Changing a nanobody against a stress-response A/B barrel protein

The target was a stress-response A/B barrel domain-containing protein from Burkholderiales, possibly just one domain of it: MIKHIAMWRLKLDEGETRESAFAAIRSAIAAQRGRIPGLLESEAGLNFSTSSKALDVAVYTVFTDREALAAYHAHPVHMETRAKVDRYLSAGCMVDYEIG

The binder was a nanobody of 125 residues, which started from this sequence: DVQLVESGGGLVQPGGSLRLSCAASGRTFSGSTTGWFRQAPGKEREFVVAIMSSGSTVDAVSLEGRFTISRDNAKNTVYLQINSLRPEDTAVYYCASYFPPDDDPSSPGEGEFYWGQGTLVTVSS

In silico complex, binder last:
């Protein structure tokens, strides 16, 4: 199984809060459920830490194999998700690793 | 820096056709997945069509095949052909592309999405 973990800082327009942006992100991530082949689990989390090194949001996903992860990045459902959430996101990083 | 620049929008009559272009700089489309999205006034941005690195395409079922994407790797440009235009096709059209991490060991290790600024298509009734 493949773990894909992505993290971002939030970019907030006037009138937006970390909580309102996260709610939109969480909703968009949840809408992918059952629509992407080989996506086994997904989760979004809002970071409660206040360190200057802390990013704001994490999205945690699990895939059957590396091919499923590659297909996810190109999948229209994922592109629709990015269309809804991309405006909130900046400064991203990611980790991909394999487990048992 | 990566930039995507759309062009070709304008005012067209119902039943007409229009071809939009999306030119990239900083990265090449040949290894990416690129798509077209649109946003009508007061609505959420919606998926129209995408072309994968393989050259395979996927379109939104509701658009009835009226939208065709193609890629010219030599010009580093992706096109959207829109046929049988309807008033409800009026929207700002955006090009978006996922670029996987490049092979440069000094580059950040994450692939990124980039969006163009959009080009307005108006279909007069």
């Amino acid at each position: 199984m493949i773990k894909h973990i992505a993290m971002w800082r939030l970019k907030l327009d006037e009138g937006e809060t970390r909580e309102s942006a996260f709610a939109a992100i969480r909703s968009a991530i949840a809408a992918q459920r059952g629509r992407i082949p080989g996506l086994l689990e997904s989760e979004a989390g809002l970071n409660f830490s206040t360190s200057s090194k802390a990013l704001d949001v994490a999205v945690y996903t699990v895939f059957t194999d590396r091919e499923a992860l590659a297909a996810y990045h190109a999948h229209p459902v994922h592109m629709e998700t990015r269309a809804k959430v991309d405006r909130y996101l900046s400064a991203g990083c990611m980790v991909d690793y394999e487990i048992g | 820096d990566v930039q995507l620049v759309e062009s070709g929008g304008g005012l067209v009559q119902p039943g007409g056709s229009l071809r939009l272009s999306c030119a990239a700089s900083g990265r090449t489309f040949s290894g990416s997945t690129t798509g077209w999205f649109r946003q009508a006034p007061g609505k959420e941005r919606e998926f129209v069509v995408a072309i994968m690195s393989s050259g395979s395409t996927v379109d939104a079922v509701s658009l009835e095949g009226r939208f065709t994407i193609s890629r010219d790797n030599a010009k580093n440009t992706v096109y959207l052909q829109i046929n049988s235009l309807r008033p409800e096709d009026t929207a700002v059209y955006y090009c978006a592309s996922y670029f996987p991490p490049d092979d440069d060991p000094s580059s950040p290790g994450e692939g990124e999405f980039y969006w163009g600024q959009g080009t307005l298509v108006t279909v007069s009734s």

The site of interest was mostly helical. It took in the target's H73 and A74, the loop residue H75, and then P76, V77, H78, M79, E80, R82, A83 and D86. The target's strands added H4, A6, W8 and M94, and another loop supplied R35. Residues are numbered sequentially along each chain, rather than by an antibody scheme.

Every structure here was predicted, and every effect rests on a computed rating of the interface, not on a measurement. The starting nanobody could not be placed reliably on the target. Each step altered the parent sequence, meaning the best design up to that point.

Step 1. G35K, in the binder's CDR1, came out about level with the starting sequence in the prediction. It put a long, positively charged side chain where there had been none, but the binding mode was uncertain both before and after, so there were no dependable contacts to compare. The glycine stayed.

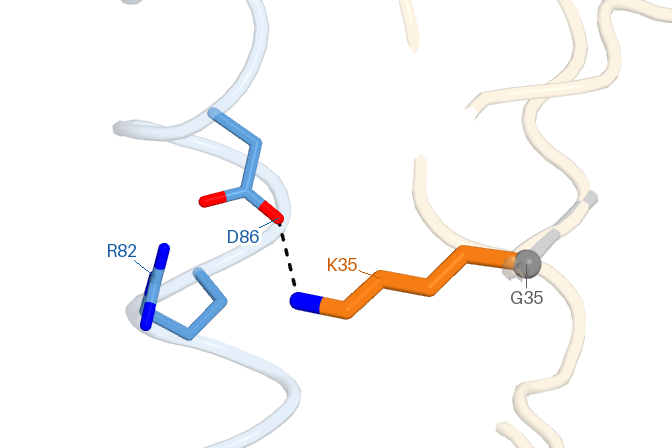
G35K is shown near target R82 and D86, with the old binder laid onto the new pose and, as in all close-ups, the old side chain gray, the new one orange and target residues blue. Only one of the repeated predictions is pictured each time, with dashes for its possible hydrogen bonds; the text counts only contacts that most of the models share.

Step 2. V58Y, in CDR2, came out ahead in the prediction, and the nanobody now had a well-defined position on the target. The tyrosine lay against target P76 and made a hydrogen bond to target R35. Aromatic rings sit well against proline, and tyrosine carries a hydroxyl at its far end, so it plausibly served both neighbors in a way that valine could not. This became the parent sequence.

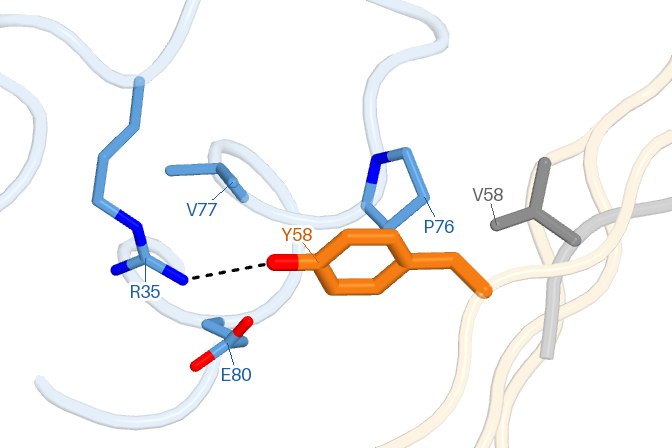
V58Y is shown with target R35, P76, V77 and E80.

Step 3. With Y98R, in CDR3, the design fell behind in the prediction. The tyrosine had hydrogen-bonded to target H73 and rested against H73, H78 and R82, whereas with arginine the complex was no longer modelled with confidence. A positive charge so close to the target's R82 may have been unwelcome. The change was dropped.

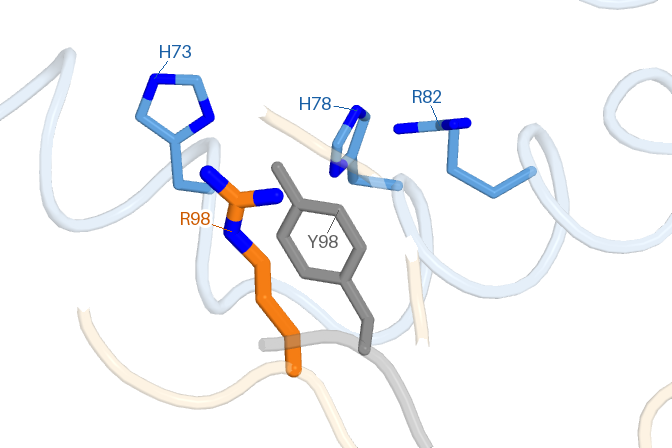
Y98R is shown beside target H73, H78 and R82.

Step 4. T33W/Y98V, in CDR1 and CDR3, also came out behind. The binder's T33 had touched target M79 and hydrogen-bonded to the backbone of A74, and tryptophan kept only the M79 contact. Valine at 98 met M79 too, but gave up the tyrosine's contacts with H73, H78 and R82.

The whole nanobody shifted. Its E110 came up against target H73, while its A50 left P76, its P101 left M94, and its Y58 lost the bond to R35. Either change could have been responsible, and neither was kept.

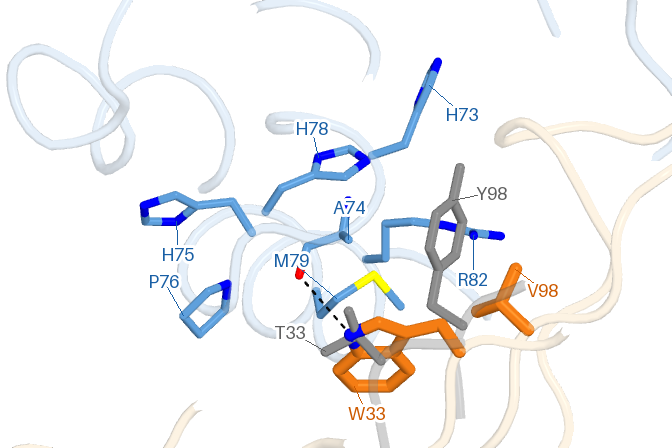
T33W/Y98V is shown with target H73, A74, H75, P76, H78, M79 and R82.

Step 5. Y58V/F113M, in CDR2 and CDR3, trailed the parent sequence in the prediction. Valine still reached target P76 but could not hydrogen-bond to R35. The binder's F113 had spread across target M79, R82, A83 and D86, and methionine touched only M79. Both positions lost contacts, so this step alone could not apportion the cost. The pair was set aside.

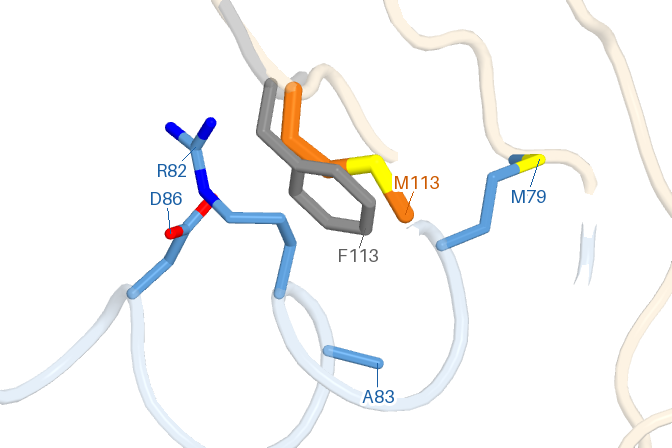
F113M is shown against target M79, R82, A83 and D86.

Step 6. Y58D came out behind in the prediction. The tyrosine's contacts with target P76 and R35 gave way to an uncertain placement of the whole binder. Aspartate can pair with arginine in principle, but it is short and offers a proline little nonpolar surface, which may be why it was no substitute here.

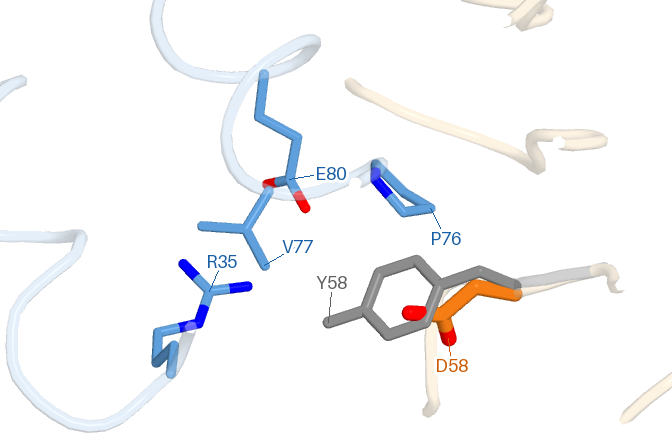
Y58D is shown near target R35, P76, V77 and E80, with the variant laid onto the earlier design's pose.

Step 7. The prediction put Y58T behind as well, again without a reliable binding mode. Threonine retained a hydroxyl, but much closer to the backbone and with no ring to lay on target P76. A hydroxyl alone was apparently not enough, and the tyrosine remained.

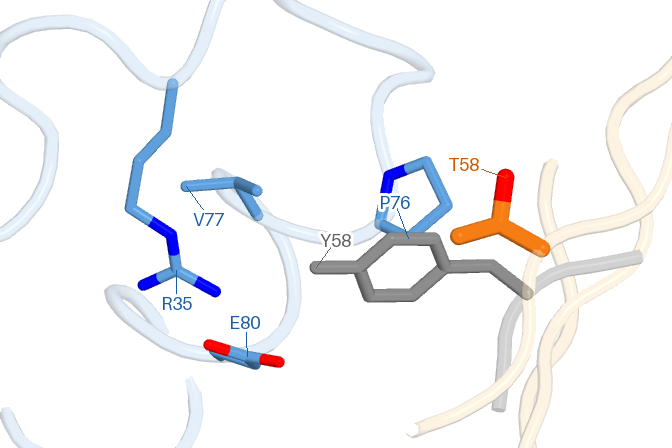
Y58T is shown with target R35, P76, V77 and E80.

Step 8. S97Y, in CDR3, left the design behind the parent sequence. The serine had only grazed target M79, and the much larger tyrosine did no more. Elsewhere, the binder's M52 lost touch with A74, its F113 lost touch with D86, and its G111 backbone no longer bonded to R82. The extra bulk may have disturbed neighboring residues without adding useful contact, and it was not retained.

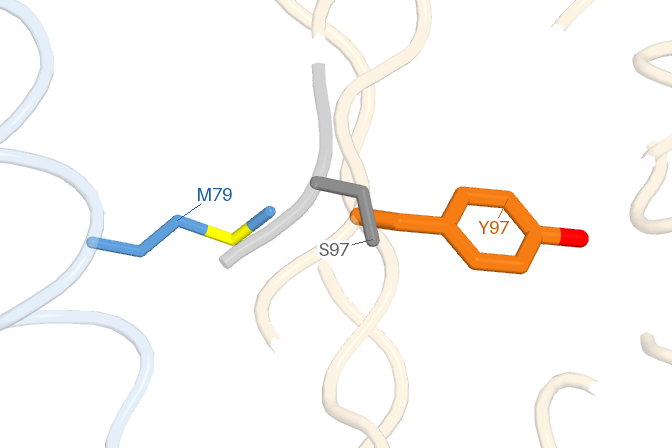
S97Y is shown next to target M79.

Step 9. A50P/Y98L, in CDR2 and CDR3, finished roughly even with the parent sequence. Proline at 50 touched target P76, as alanine had. Leucine at 98 gave up H73, stayed against H78 and R82, and added M79, a natural partner for a nonpolar side chain.

The binder's framework residue F47 also reached M79. Against that, its T33 left M79, its M52 left A74, and its Y58 lost the bond to R35. Gains and losses seemed to cancel, and the parent sequence stood.

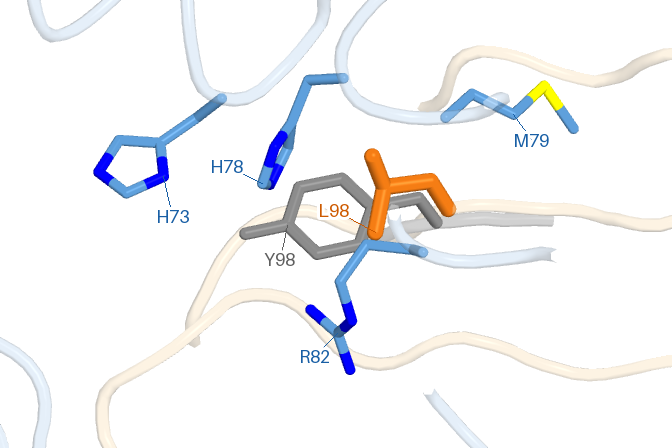
Y98L is shown among target H73, H78, M79 and R82.

Step 10. A50P on its own made no real difference in the prediction. Position 50 again stayed against target P76, and the binder's F47 gained P76 and M79. The contact from M52 to A74 and the bond from Y58 to R35 disappeared, so the proline alone was enough to produce those losses. Comparison with the previous step suggested that leucine at 98 had been roughly neutral in that setting. Alanine was kept at 50.

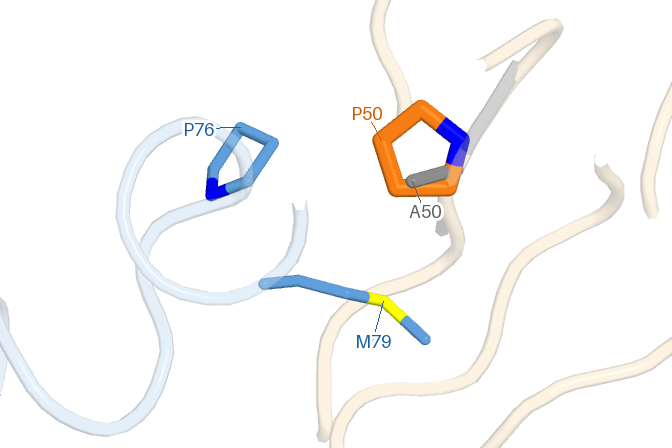
A50P is shown with target P76 and M79.

Step 11. S97D/F113Y, both in CDR3, came out far behind in the prediction. The parent sequence had S97 brushing target M79 and F113 lying across M79 to D86, but the variant had no trustworthy position. Burying a charge at 97 or a hydroxyl at 113 could each be costly, though the two were not tested apart. Both were discarded.

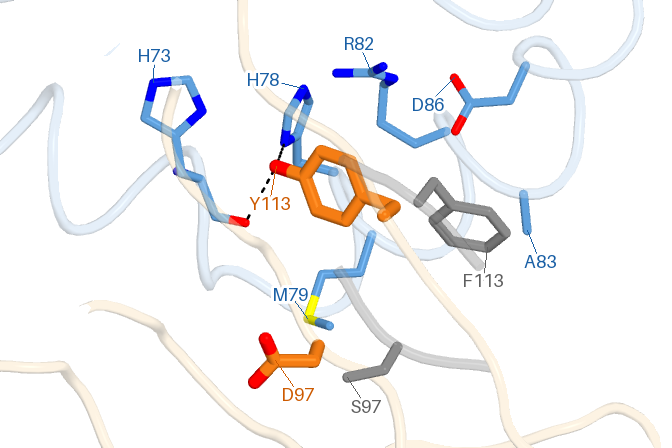
S97D/F113Y is shown with target H73, H78, M79, R82, A83 and D86.

Step 12. Y58I fell far behind, and the complex again could not be modelled with confidence. Isoleucine is nonpolar, but it has neither a flat face for target P76 nor a polar tip for R35. Taken with valine, aspartate and threonine, it suggested that this position benefited from tyrosine's combination of reach, ring and hydroxyl. The parent sequence was unchanged.

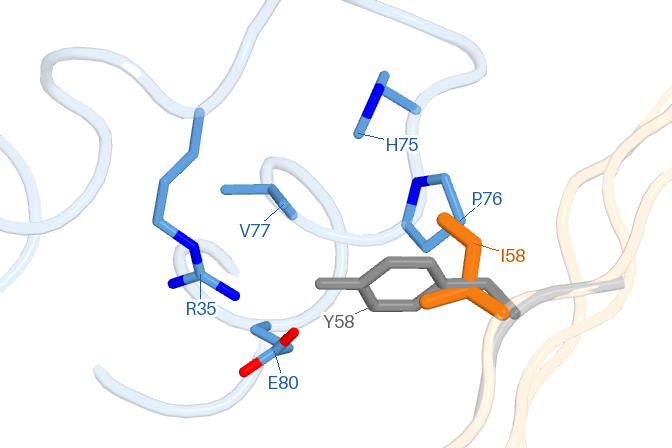
Y58I is shown near target R35, H75, P76, V77 and E80, with the variant laid onto the earlier design's pose.

Step 13. F113M, this time alone, came out ahead in the prediction. Methionine held on to target M79 and A83 but let go of R82 and D86, and the binder's M52 lost A74. The contacts did not explain the gain, although a flexible nonpolar chain may have fitted this helix more comfortably than a rigid ring. The result also pointed to Y58V as the costly change in step 5. Methionine joined the parent sequence.

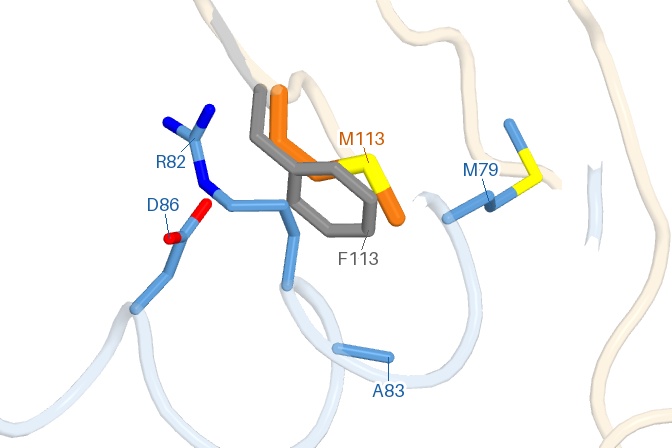
F113M is shown beside target M79, R82, A83 and D86.

Step 14. For G111E, in CDR3, the prediction was essentially a tie. The glycine's backbone had hydrogen-bonded to target R82. Glutamate, despite its complementary charge, only skimmed R82 and H73.

The binder's T33 gained P76, its Y98 gained A74 and its M113 gained R82. Meanwhile Y98 lost its bond to H73 and its contact with H78, and P101 moved off H73. With contacts traded and no net benefit, the glycine stayed.

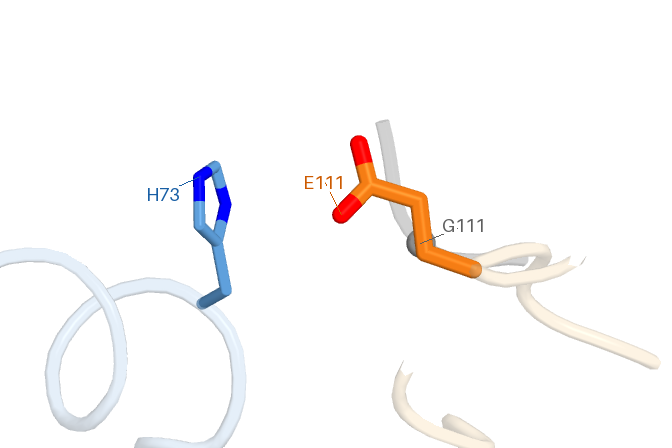
G111E is shown near target H73, with the old binder laid onto the new pose.

Step 15. P108G, in CDR3, moved the design ahead in the prediction. The proline had made only glancing contact with target G92, whereas the glycine's backbone hydrogen-bonded to H73. Glycine frees the backbone and restores the amide hydrogen that proline lacks, which may have let the loop settle differently. The binder's M113 gained R82, while its P101 left H73 and its E110 left W8. This variant became the parent sequence.

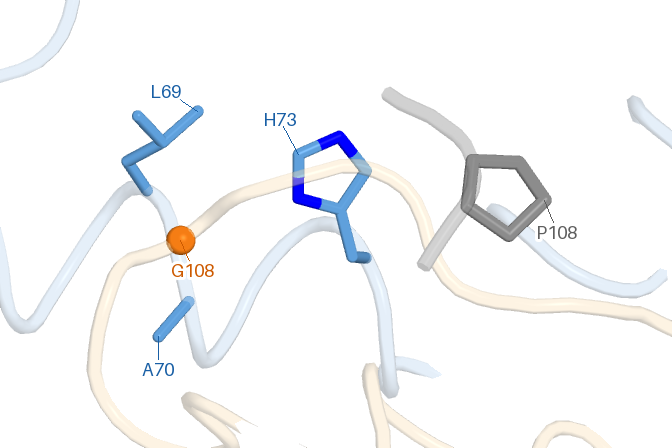
P108G is shown with target L69, A70 and H73, with the old binder laid onto the new pose.

Step 16. G31A/Y98L, in CDR1 and CDR3, came out ahead of the parent sequence. Position 31 had no consistent contact with the target as either glycine or alanine. The binder's Y98 had by now been resting on target H73 and A74, and leucine lay against M79 instead.

The binder's P101 returned to H73, and its E110 regained W8 and added a backbone hydrogen bond to R82, while F47 lost P76. Leucine may have suited M79, and alanine may have steadied CDR1, but the credit could not be divided. Both changes were kept.

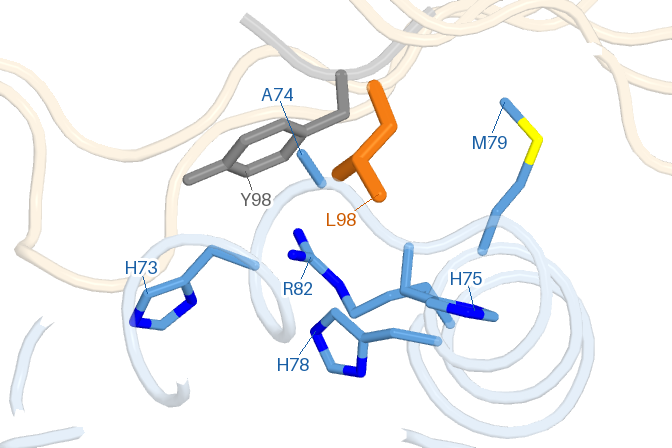
Y98L is shown with target H73, A74, H75, H78, M79 and R82.

The best design overall carried G31A/V58Y/Y98L/P108G/F113M. It came out far ahead of the starting nanobody in the prediction, with a confidently modelled interface, although whether it really binds is unknown.

Its sequence was: DVQLVESGGGLVQPGGSLRLSCAASGRTFSASTTGWFRQAPGKEREFVVAIMSSGSTYDAVSLEGRFTISRDNAKNTVYLQINSLRPEDTAVYYCASLFPPDDDPSSGGEGEMYWGQGTLVTVSS

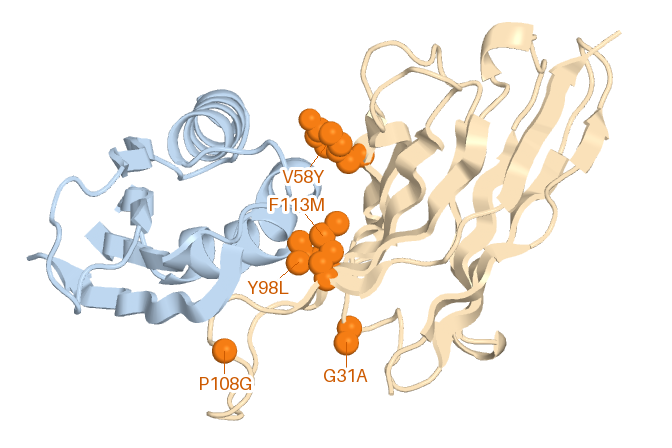
The whole final complex is shown with the target pale blue, the binder pale orange and the side chains that differ from the start as orange spheres.

So what did this target want from a binder? The predictions favored nonpolar cover over its M79 and A83. In the final model, the binder's T33, F37, L98 and M113 surrounded M79, and F37, M113 and W115 covered A83, with methionine preferred over phenylalanine at 113. Nearby, they favored tyrosine at binder position 58, lying along target H75, P76 and V77 and reaching R35, while A50 and M52 also met P76. The R35 bond was probably only part of tyrosine's value, since A50P removed it at no net cost.

Around that core, the binder's T33 bonded to the backbone of target A74, and its P100 and P101 rested on A74 and H73. Its E110 bonded to H4 and touched W8, and the backbones of E110 and G111 held R82. Glycine was favored over proline at 108, perhaps for its flexibility, as its own bond to H73 was not among the final contacts.

The predictions argued against smaller replacements for tyrosine at 58, arginine at 98 and a bulky ring at 97. They also disfavored T33W/Y98V and especially S97D/F113Y, though only as pairs.